# Tuning a nanobody against a GIY-YIG protein

The target, a GIY-YIG domain-containing protein from Alteromonadaceae: MAQSITANAGSTHQGSINTQWYLYLIENKLGQLYTGITTEPKRRIAQHRGELKGGAKALKGKSPLVFRAVFEVANKSEASKLEYAVKKMSRLQKDNIINKGQLNELPCIKSQFDV

The starting nanobody: QVQLVESGGGLVQAGGSLRLSCAASGRLSDIIFLGWFRQAPGKERDIVAAISLNDGDTYYADSVKGRFTISRDNAKNTVYLQMNSLKPEDTAVYYCNAASVNLDTNRITFSWGQGTQVTVSS

In silico complex, binder last:
């Protein structure tokens, strides 16, 4: 069960907290794929849709946005490395991830975050 | 199963230039990108520049934009990093890096060279 740590001025960590990282692929209205990482996929896509502040400029004005893949990743370091590698993949390579629902033998769990 | 051999490092005065080379051999067909990372003493290994083998698109860390240029010679399977206007802050071990993907498992593998030292004196 994943928990997010939200840091604000004066915040402290709770006792035992697991922060779950995710890597995702979002398709925009033009069929283009966007790669990102987050600890809260539902909140992140809401940001990208303009429903919350902080969405990526690349996705601004390009709704509808849909997850095409979401993977659990062990930690932020691994998520960041995978994010960079996936961003540099060809469209065919990204399509293969989506079609097989697999990255580094991690299963795709996008249905848990369809909104 | 990608082997990477770097060369071109050395000592240079601030404002000078160096050109790093990385020769890739072995299983090259699955490579997503080739790039350069660097590690200064006591710091994490950070990306410097990368070039996508799929479309030739390039990436540069903000700290090197406008000063460093990554390029590729497809005939020699070699990637270059031209480093201009060097600063003492650029002092690090520079590592060539390849990222590959296995299309059956979608496993991503990173391969590293042994590194080449770049030292920029003030």
């Amino acid at each position: 069960m994943a928990q997010s740590i939200t840091a604000n001025a004066g915040s402290t960590h709770q006792g035992s907290i697991n922060t779950q990282w995710y890597l995702y692929l979002i398709e925009n209205k033009l069929g283009q794929l966007y790669t990102g990482i987050t600890t809260e996929p539902k909140r992140r896509i809401a940001q990208h849709r303009g429903e919350l502040k902080g969405g990526a400029k690349a996705l601004k004005g390009k709704s509808p946005l849909v997850f095409r893949a979401v993977f659990e990743v062990a930690n932020k370091s691994e998520a960041s490395k995978l994010e960079y590698a996936v961003k540099k993949m060809s469209r065919l390579q990204k399509d293969n991830i989506i079609n097989k629902g697999q990255l580094n033998e991690l299963p795709c769990i996008k249905s848990q975050f369809d909104v | 199963q990608v082997q990477l051999v770097e060369s071109g490092g050395g000592l240079v005065q601030a404002g000078g230039s160096l050109r790093l080379s990385c020769a890739a051999s072995g299983r090259l067909s699955d490579i997503i990108f080739l790039g350069w990372f660097r590690q200064a003493p006591g710091k994490e290994r950070d990306i410097v520049a990368a070039i996508s083998l799929n479309d030739g698109d390039t990436y540069y860390a903000d700290s090197v934009k406008g000063r460093f240029t990554i390029s590729r010679d497809n005939a020699k399977n070699t990637v270059y990093l031209q480093m201009n206007s060097l600063k003492p802050e650029d002092t690090a071990v520079y590592y060539c890096n390849a990222a590959s993907v296995n299309l059956d498992t979608n496993r991503i593998t990173f391969s590293w060279g042994q590194g080449t030292q770049v030292t920029v004196s003030s």

Residues are numbered sequentially along each chain, without an antibody numbering scheme. All structures and binding effects here are computed rather than measured.

The site is a largely helical surface. On the target, one helix presents K81, L82, Y84, A85 and K88, followed by M89 in a loop, Q93 and N96 in another helix, and a loop carrying L103, N104 and E105. The starting binder meets it with all three CDRs and a little framework.

Each mutant is built on, and compared with, the reference: the best design so far.

## 1. F33Y

Problem: What is the predicted binding consequence of F33Y?

Solution: Improvement. In the binder's CDR1, F33 rests against target Y84, A85 and K88. Tyrosine keeps the ring contacts with Y84 and A85 but leaves K88, which forms a salt bridge with binder D57. That pairing may outweigh the backbone hydrogen bond lost between binder L103 and target K100. F33Y joins the reference.

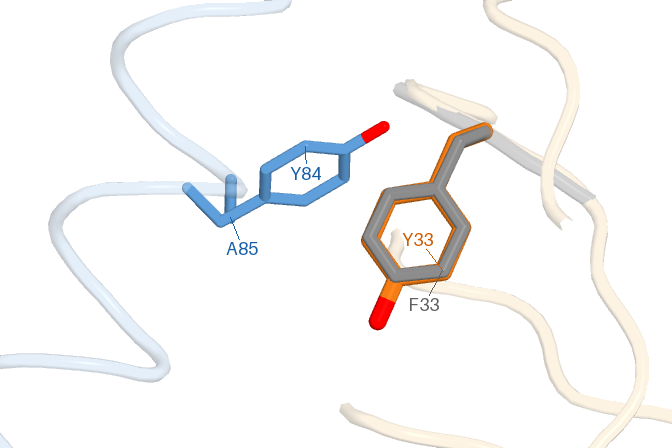
F33Y beside target Y84 and A85, with the old binder laid onto the new pose, the old side chain gray, the new one orange and target residues blue. Each close-up shows one of several predicted models, with close polar atoms joined by dashes; the text goes by what most predictions agree on, which may be fewer bonds.

## 2. I108Y

Problem: Which way does predicted binding move with I108Y?

Solution: Sharply downward. Binder I108, in CDR3, nestles among target L82, A85, M89 and L103, while its backbone hydrogen-bonds to target N104. With tyrosine, the complex cannot be modelled reliably. A long ring with a polar tip is probably a poor fit for this hydrophobic patch. I108 stays.

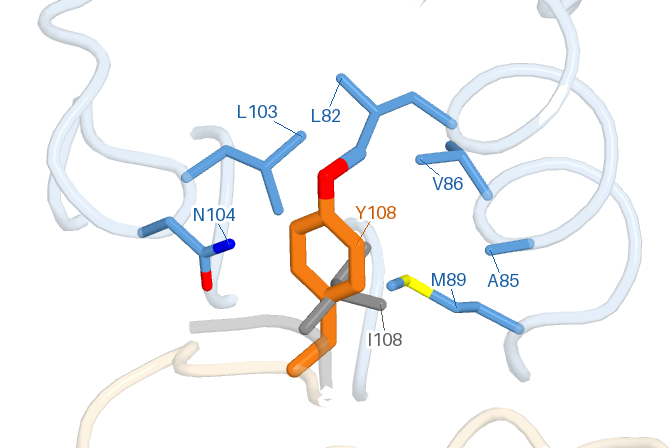
I108Y with target L82, A85, M89 and L103.

## 3. S52K/I108V

Problem: Relative to the reference, is S52K/I108V predicted to bind more tightly or more loosely?

Solution: More loosely. In CDR2, binder S52 only grazes target K88. Lysine lies against it and hydrogen-bonds to its backbone, but brings like charges together, and binder N54 loses its bonds to target K88 and Q93. The shorter V108 keeps target L82 and the backbone bond to N104, but gives up A85, M89 and L103. Either change could be responsible, and neither is kept.

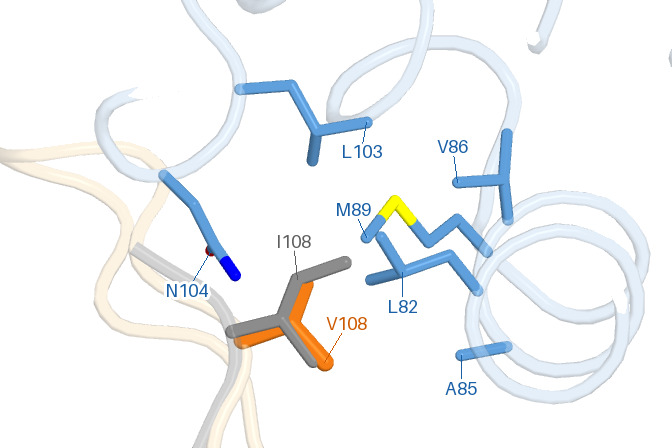
I108V with target L82, A85, M89 and L103.

## 4. I32T/F110H

Problem: What is the predicted verdict on I32T/F110H: tighter, looser or the same?

Solution: Much looser. In the reference, binder I32 in CDR1 touches target A85, K88 and M89, and binder F110 in CDR3 leans on target K81. The mutant yields no trustworthy binding arrangement. Both changes make a greasy side chain more polar, a plausible cause, though their shares cannot be separated. Both are dropped.

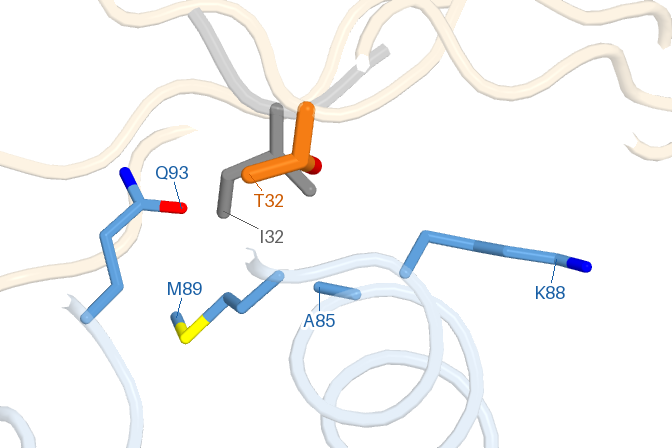
I32T with target A85, K88 and M89.

## 5. N54Y/V101I

Problem: What effect is N54Y/V101I predicted to have on binding?

Solution: None. Binder N54, in CDR2, touches target S90 and hydrogen-bonds to Q93 and the backbone of K88. Tyrosine retains only the S90 contact. In CDR3, binder I101 meets target M89 just as valine does. Unless the changes offset each other, those hydrogen bonds seem to be worth little. The reference stands.

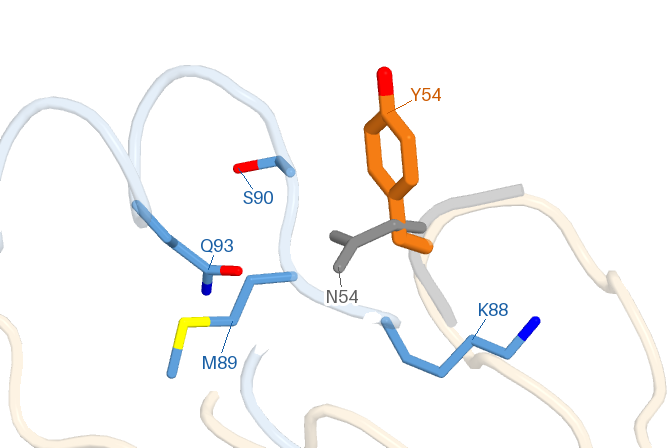
N54Y with target K88, S90 and Q93.

## 6. N54S

Problem: In which direction, if any, does N54S move predicted binding?

Solution: Neither up nor down. Serine preserves the binder's contact with target S90 and its bond to the K88 backbone, but loses Q93. Binder S52 also picks up a bond to that backbone. A small polar residue apparently serves as well as asparagine, and the change is not adopted.

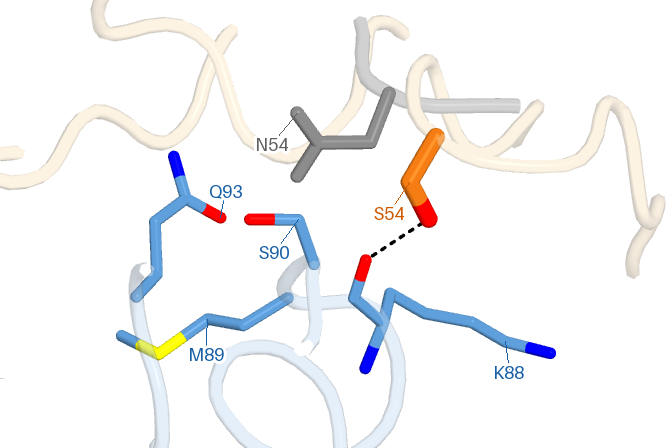
N54S with target K88, S90 and Q93.

## 7. N54S/R107Y

Problem: Is N54S/R107Y expected to be a tighter or looser binder than the reference?

Solution: Looser. Binder R107, in CDR3, forms a salt bridge with target E105, whereas tyrosine simply lies against N104 and E105. Binder S54 holds the target's K88 backbone but no longer touches S90. Since N54S alone is neutral, suspicion falls on R107Y in this setting, or on the combination. Neither change is carried forward.

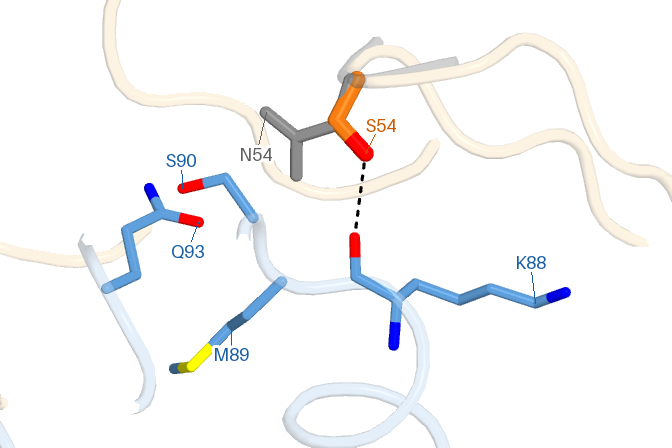
N54S, from the double mutant, with target K88, S90 and Q93.

## 8. R107T

Problem: Tighter, looser or the same: what is the prediction for R107T?

Solution: About the same. Threonine gives up the binder's salt bridge with target E105 and merely brushes N104. The bridge therefore looks dispensable, as charge pairs exposed to water often are, and its loss alone is unlikely to explain the previous mutant. R107 stays.

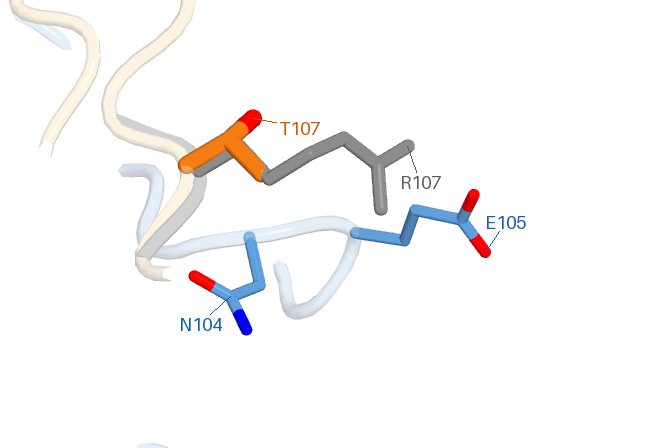
R107T with target N104 and E105.

## 9. V101P

Problem: What verdict describes the predicted effect of V101P on binding?

Solution: None. Proline in the binder's CDR3 keeps valine's contact with target M89 and adds Q93. The binder's framework also engages, with F37 against target K81, and E44 and R45 at target S77. Meanwhile, binder N54 loses target Q93 and binder I108 loses target L82. Gains and losses seem to cancel, so the reference is unchanged.

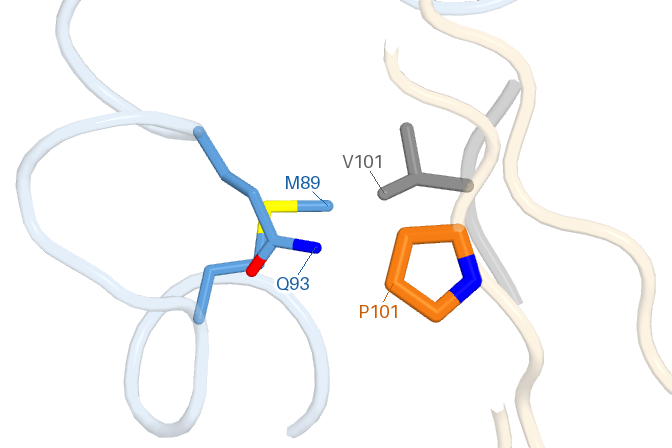
V101P with target M89 and Q93.

## 10. L103Y

Problem: Does the binder change L103Y send predicted binding up or down?

Solution: Neither. This CDR3 leucine touches target Q93 and makes a backbone hydrogen bond to N96. Tyrosine keeps the Q93 contact but not the bond, and binder N106 loses its bond to the N96 backbone too. The position seems to tolerate a ring without profiting from it, and leucine stays.

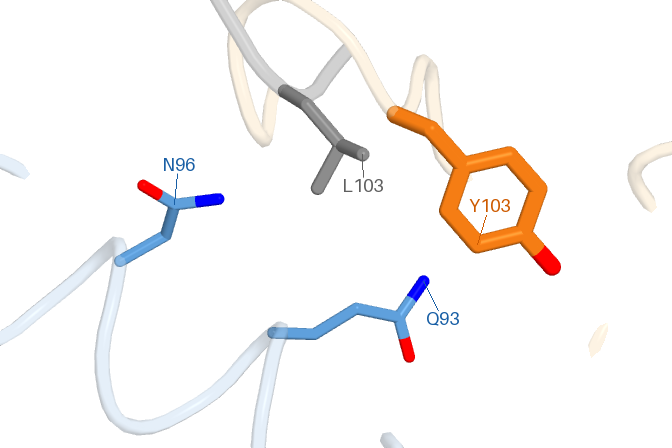
Binder L103Y with target Q93 and N96.

## 11. I32L

Problem: Compared with the reference, is I32L a tighter or looser binder in the prediction?

Solution: Much tighter. Leucine touches the same target residues as isoleucine, A85, K88 and M89, but the binder settles into a different position. Its F37 meets target K81, its R45 backbone bonds to target S77, and its D55 forms a salt bridge with target K88. Binder N54 loses its bonds to target K88 and Q93, and binder V101 leaves target M89.

Moving the side chain's branch one carbon outward may allow a better seating. The new framework contacts are unlikely to be the whole story, since V101P gains them without benefit. I32L joins F33Y in the reference.

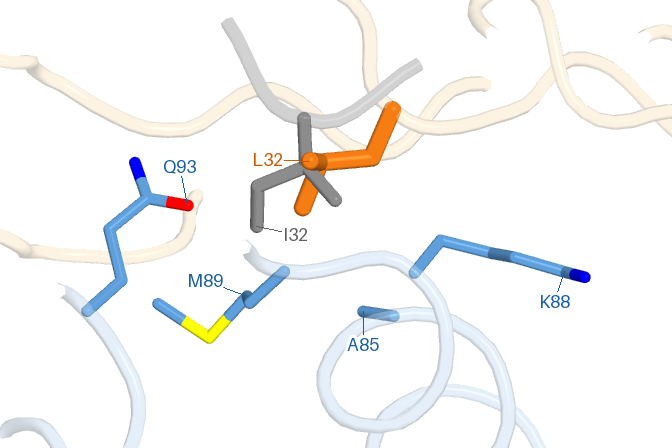
I32L with target A85, K88 and M89.

## 12. F110D

Problem: What is the computed verdict on F110D: tighter, looser or the same?

Solution: Much looser. Binder F110 now covers target K81 and L82. Aspartate makes a salt bridge with K81 but abandons L82, and the binder moves. Its V101 and L103 regain contacts, while its R45, D55 and D57 lose their polar links to target S77, K88 and Y84, respectively. A charge pair appears to be a poor substitute for a broad nonpolar face here. F110 stays.

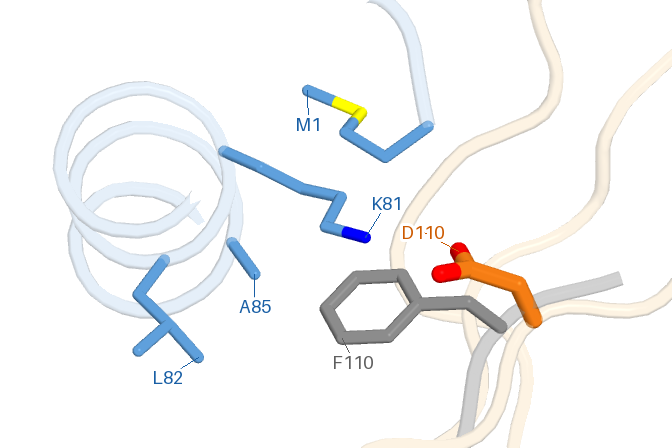
F110D with target K81, L82 and A85.

## 13. Y33L

Problem: How does predicted binding respond to Y33L?

Solution: Decline, and a large one. Leucine still touches target Y84 and A85 and adds K88. Elsewhere, binder I108 gains target L103, while binder N106 loses a hydrogen bond to target N96. These contacts hardly explain so large a drop, though a flat aromatic ring may fit beside Y84 in a way leucine cannot. Y33 stays.

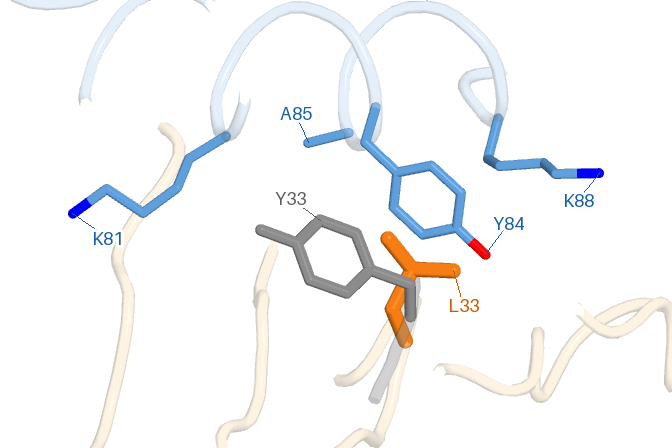
Y33L with target Y84, A85 and K88.

## 14. S52L/N54S

Problem: In which direction does S52L/N54S take predicted binding?

Solution: Steeply downward. In the reference, binder S52 sits against target K88, which binder N54 only skims. The mutant has no dependable modelled placement. N54S is neutral on the earlier reference, so crowding by leucine is the likelier cause, although it is not tested alone. Both changes are discarded.

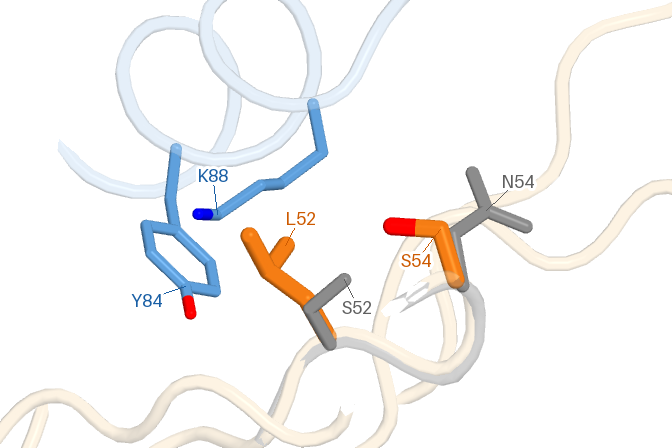
S52L/N54S laid onto the earlier design's pose, with target Y84 and K88.

## 15. S52T

Problem: Is S52T modelled as a tighter or looser binder than the reference?

Solution: Looser. Threonine touches target K88 as serine does, but binder D55 loses its salt bridge to that lysine. Even an extra methyl group may disturb the arrangement around K88, in line with the declines of both mutants carrying larger residues at 52. The change is not kept.

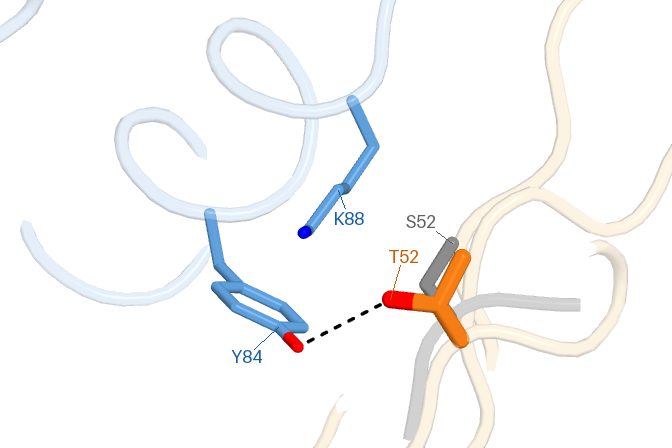
S52T with target Y84 and K88.

## 16. R107W/F110I

Problem: For R107W/F110I, is predicted binding tighter, looser or the same?

Solution: Much looser. The changes replace the binder's arginine paired with target E105 and its ring over target K81 and L82, and no convincing complex emerges. Every mutant that replaces F110 fares badly, which casts suspicion on F110I, but the bulky tryptophan could also contribute. The reference stands.

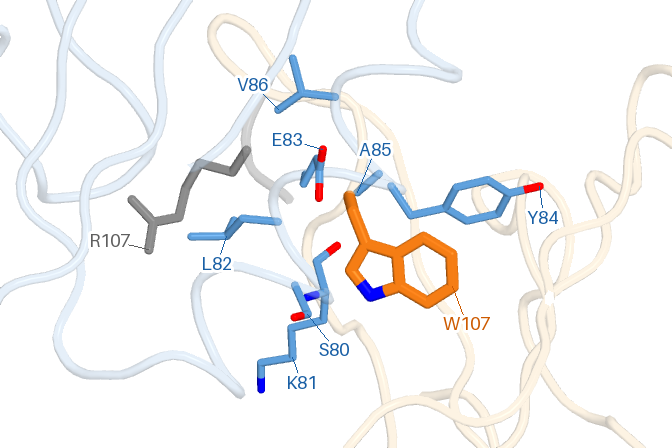
R107W, with the mutant laid onto the earlier design's pose, and target residues S80 through V86.

## 17. S52G/R107Y

Problem: What verdict sums up the predicted binding consequence of S52G/R107Y?

Solution: Improvement. Binder G52 makes only glancing contact with target Y84 and K88, and binder D55 takes over from D57 in lying against K88, with both salt bridges intact. Binder Y107 rests on target N104 and hydrogen-bonds to E105 in place of the salt bridge.

Glycine may leave useful room around K88. The bond from Y107 is absent in the looser N54S/R107Y mutant, so tyrosine's value may depend on its setting. Neither change is tested alone, and both are carried forward.

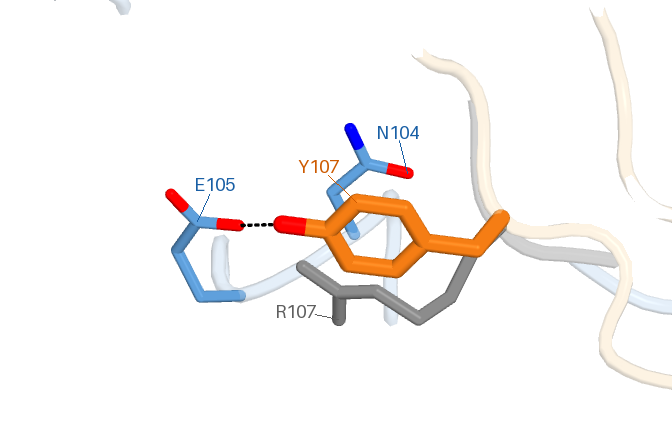
R107Y with target N104 and E105.

## What this target wants

The best design overall is I32L/F33Y/S52G/R107Y, predicted to bind far better than the start, with a confidently modelled interface.

Its sequence: QVQLVESGGGLVQAGGSLRLSCAASGRLSDILYLGWFRQAPGKERDIVAAIGLNDGDTYYADSVKGRFTISRDNAKNTVYLQMNSLKPEDTAVYYCNAASVNLDTNYITFSWGQGTQVTVSS

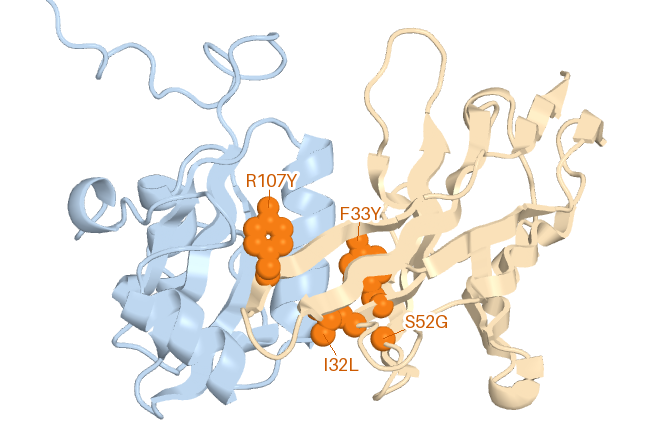
The final complex, with the target pale blue, the binder pale orange and side chains that differ from the start as orange spheres.

The predictions favor a closely fitted hydrophobic core. On the binder, that means leucine at 32 against target A85, K88 and M89, tyrosine at 33 against Y84 and A85, isoleucine at 108 against A85 and M89, and phenylalanine at 110 over K81 and L82. Binder A50 and Y59 also flank target Y84, and framework residues F37 and W112 meet target K81, though none of these is varied.

Around that core, the predictions favor a very small residue at binder position 52, with the acidic D55 and D57 pairing with target K88. Binder positions 54, 101 and 103 look more forgiving. Position 107 does not seem to need a charge, and tyrosine there appears in the best design alongside G52.

The changes to avoid, on these predictions, are anything larger than serine at binder position 52, loss of the ring at 33 or 110, and a bulky aromatic at 108. Shrinking 108 or making 32 polar is also suspect, although each is seen only alongside another change.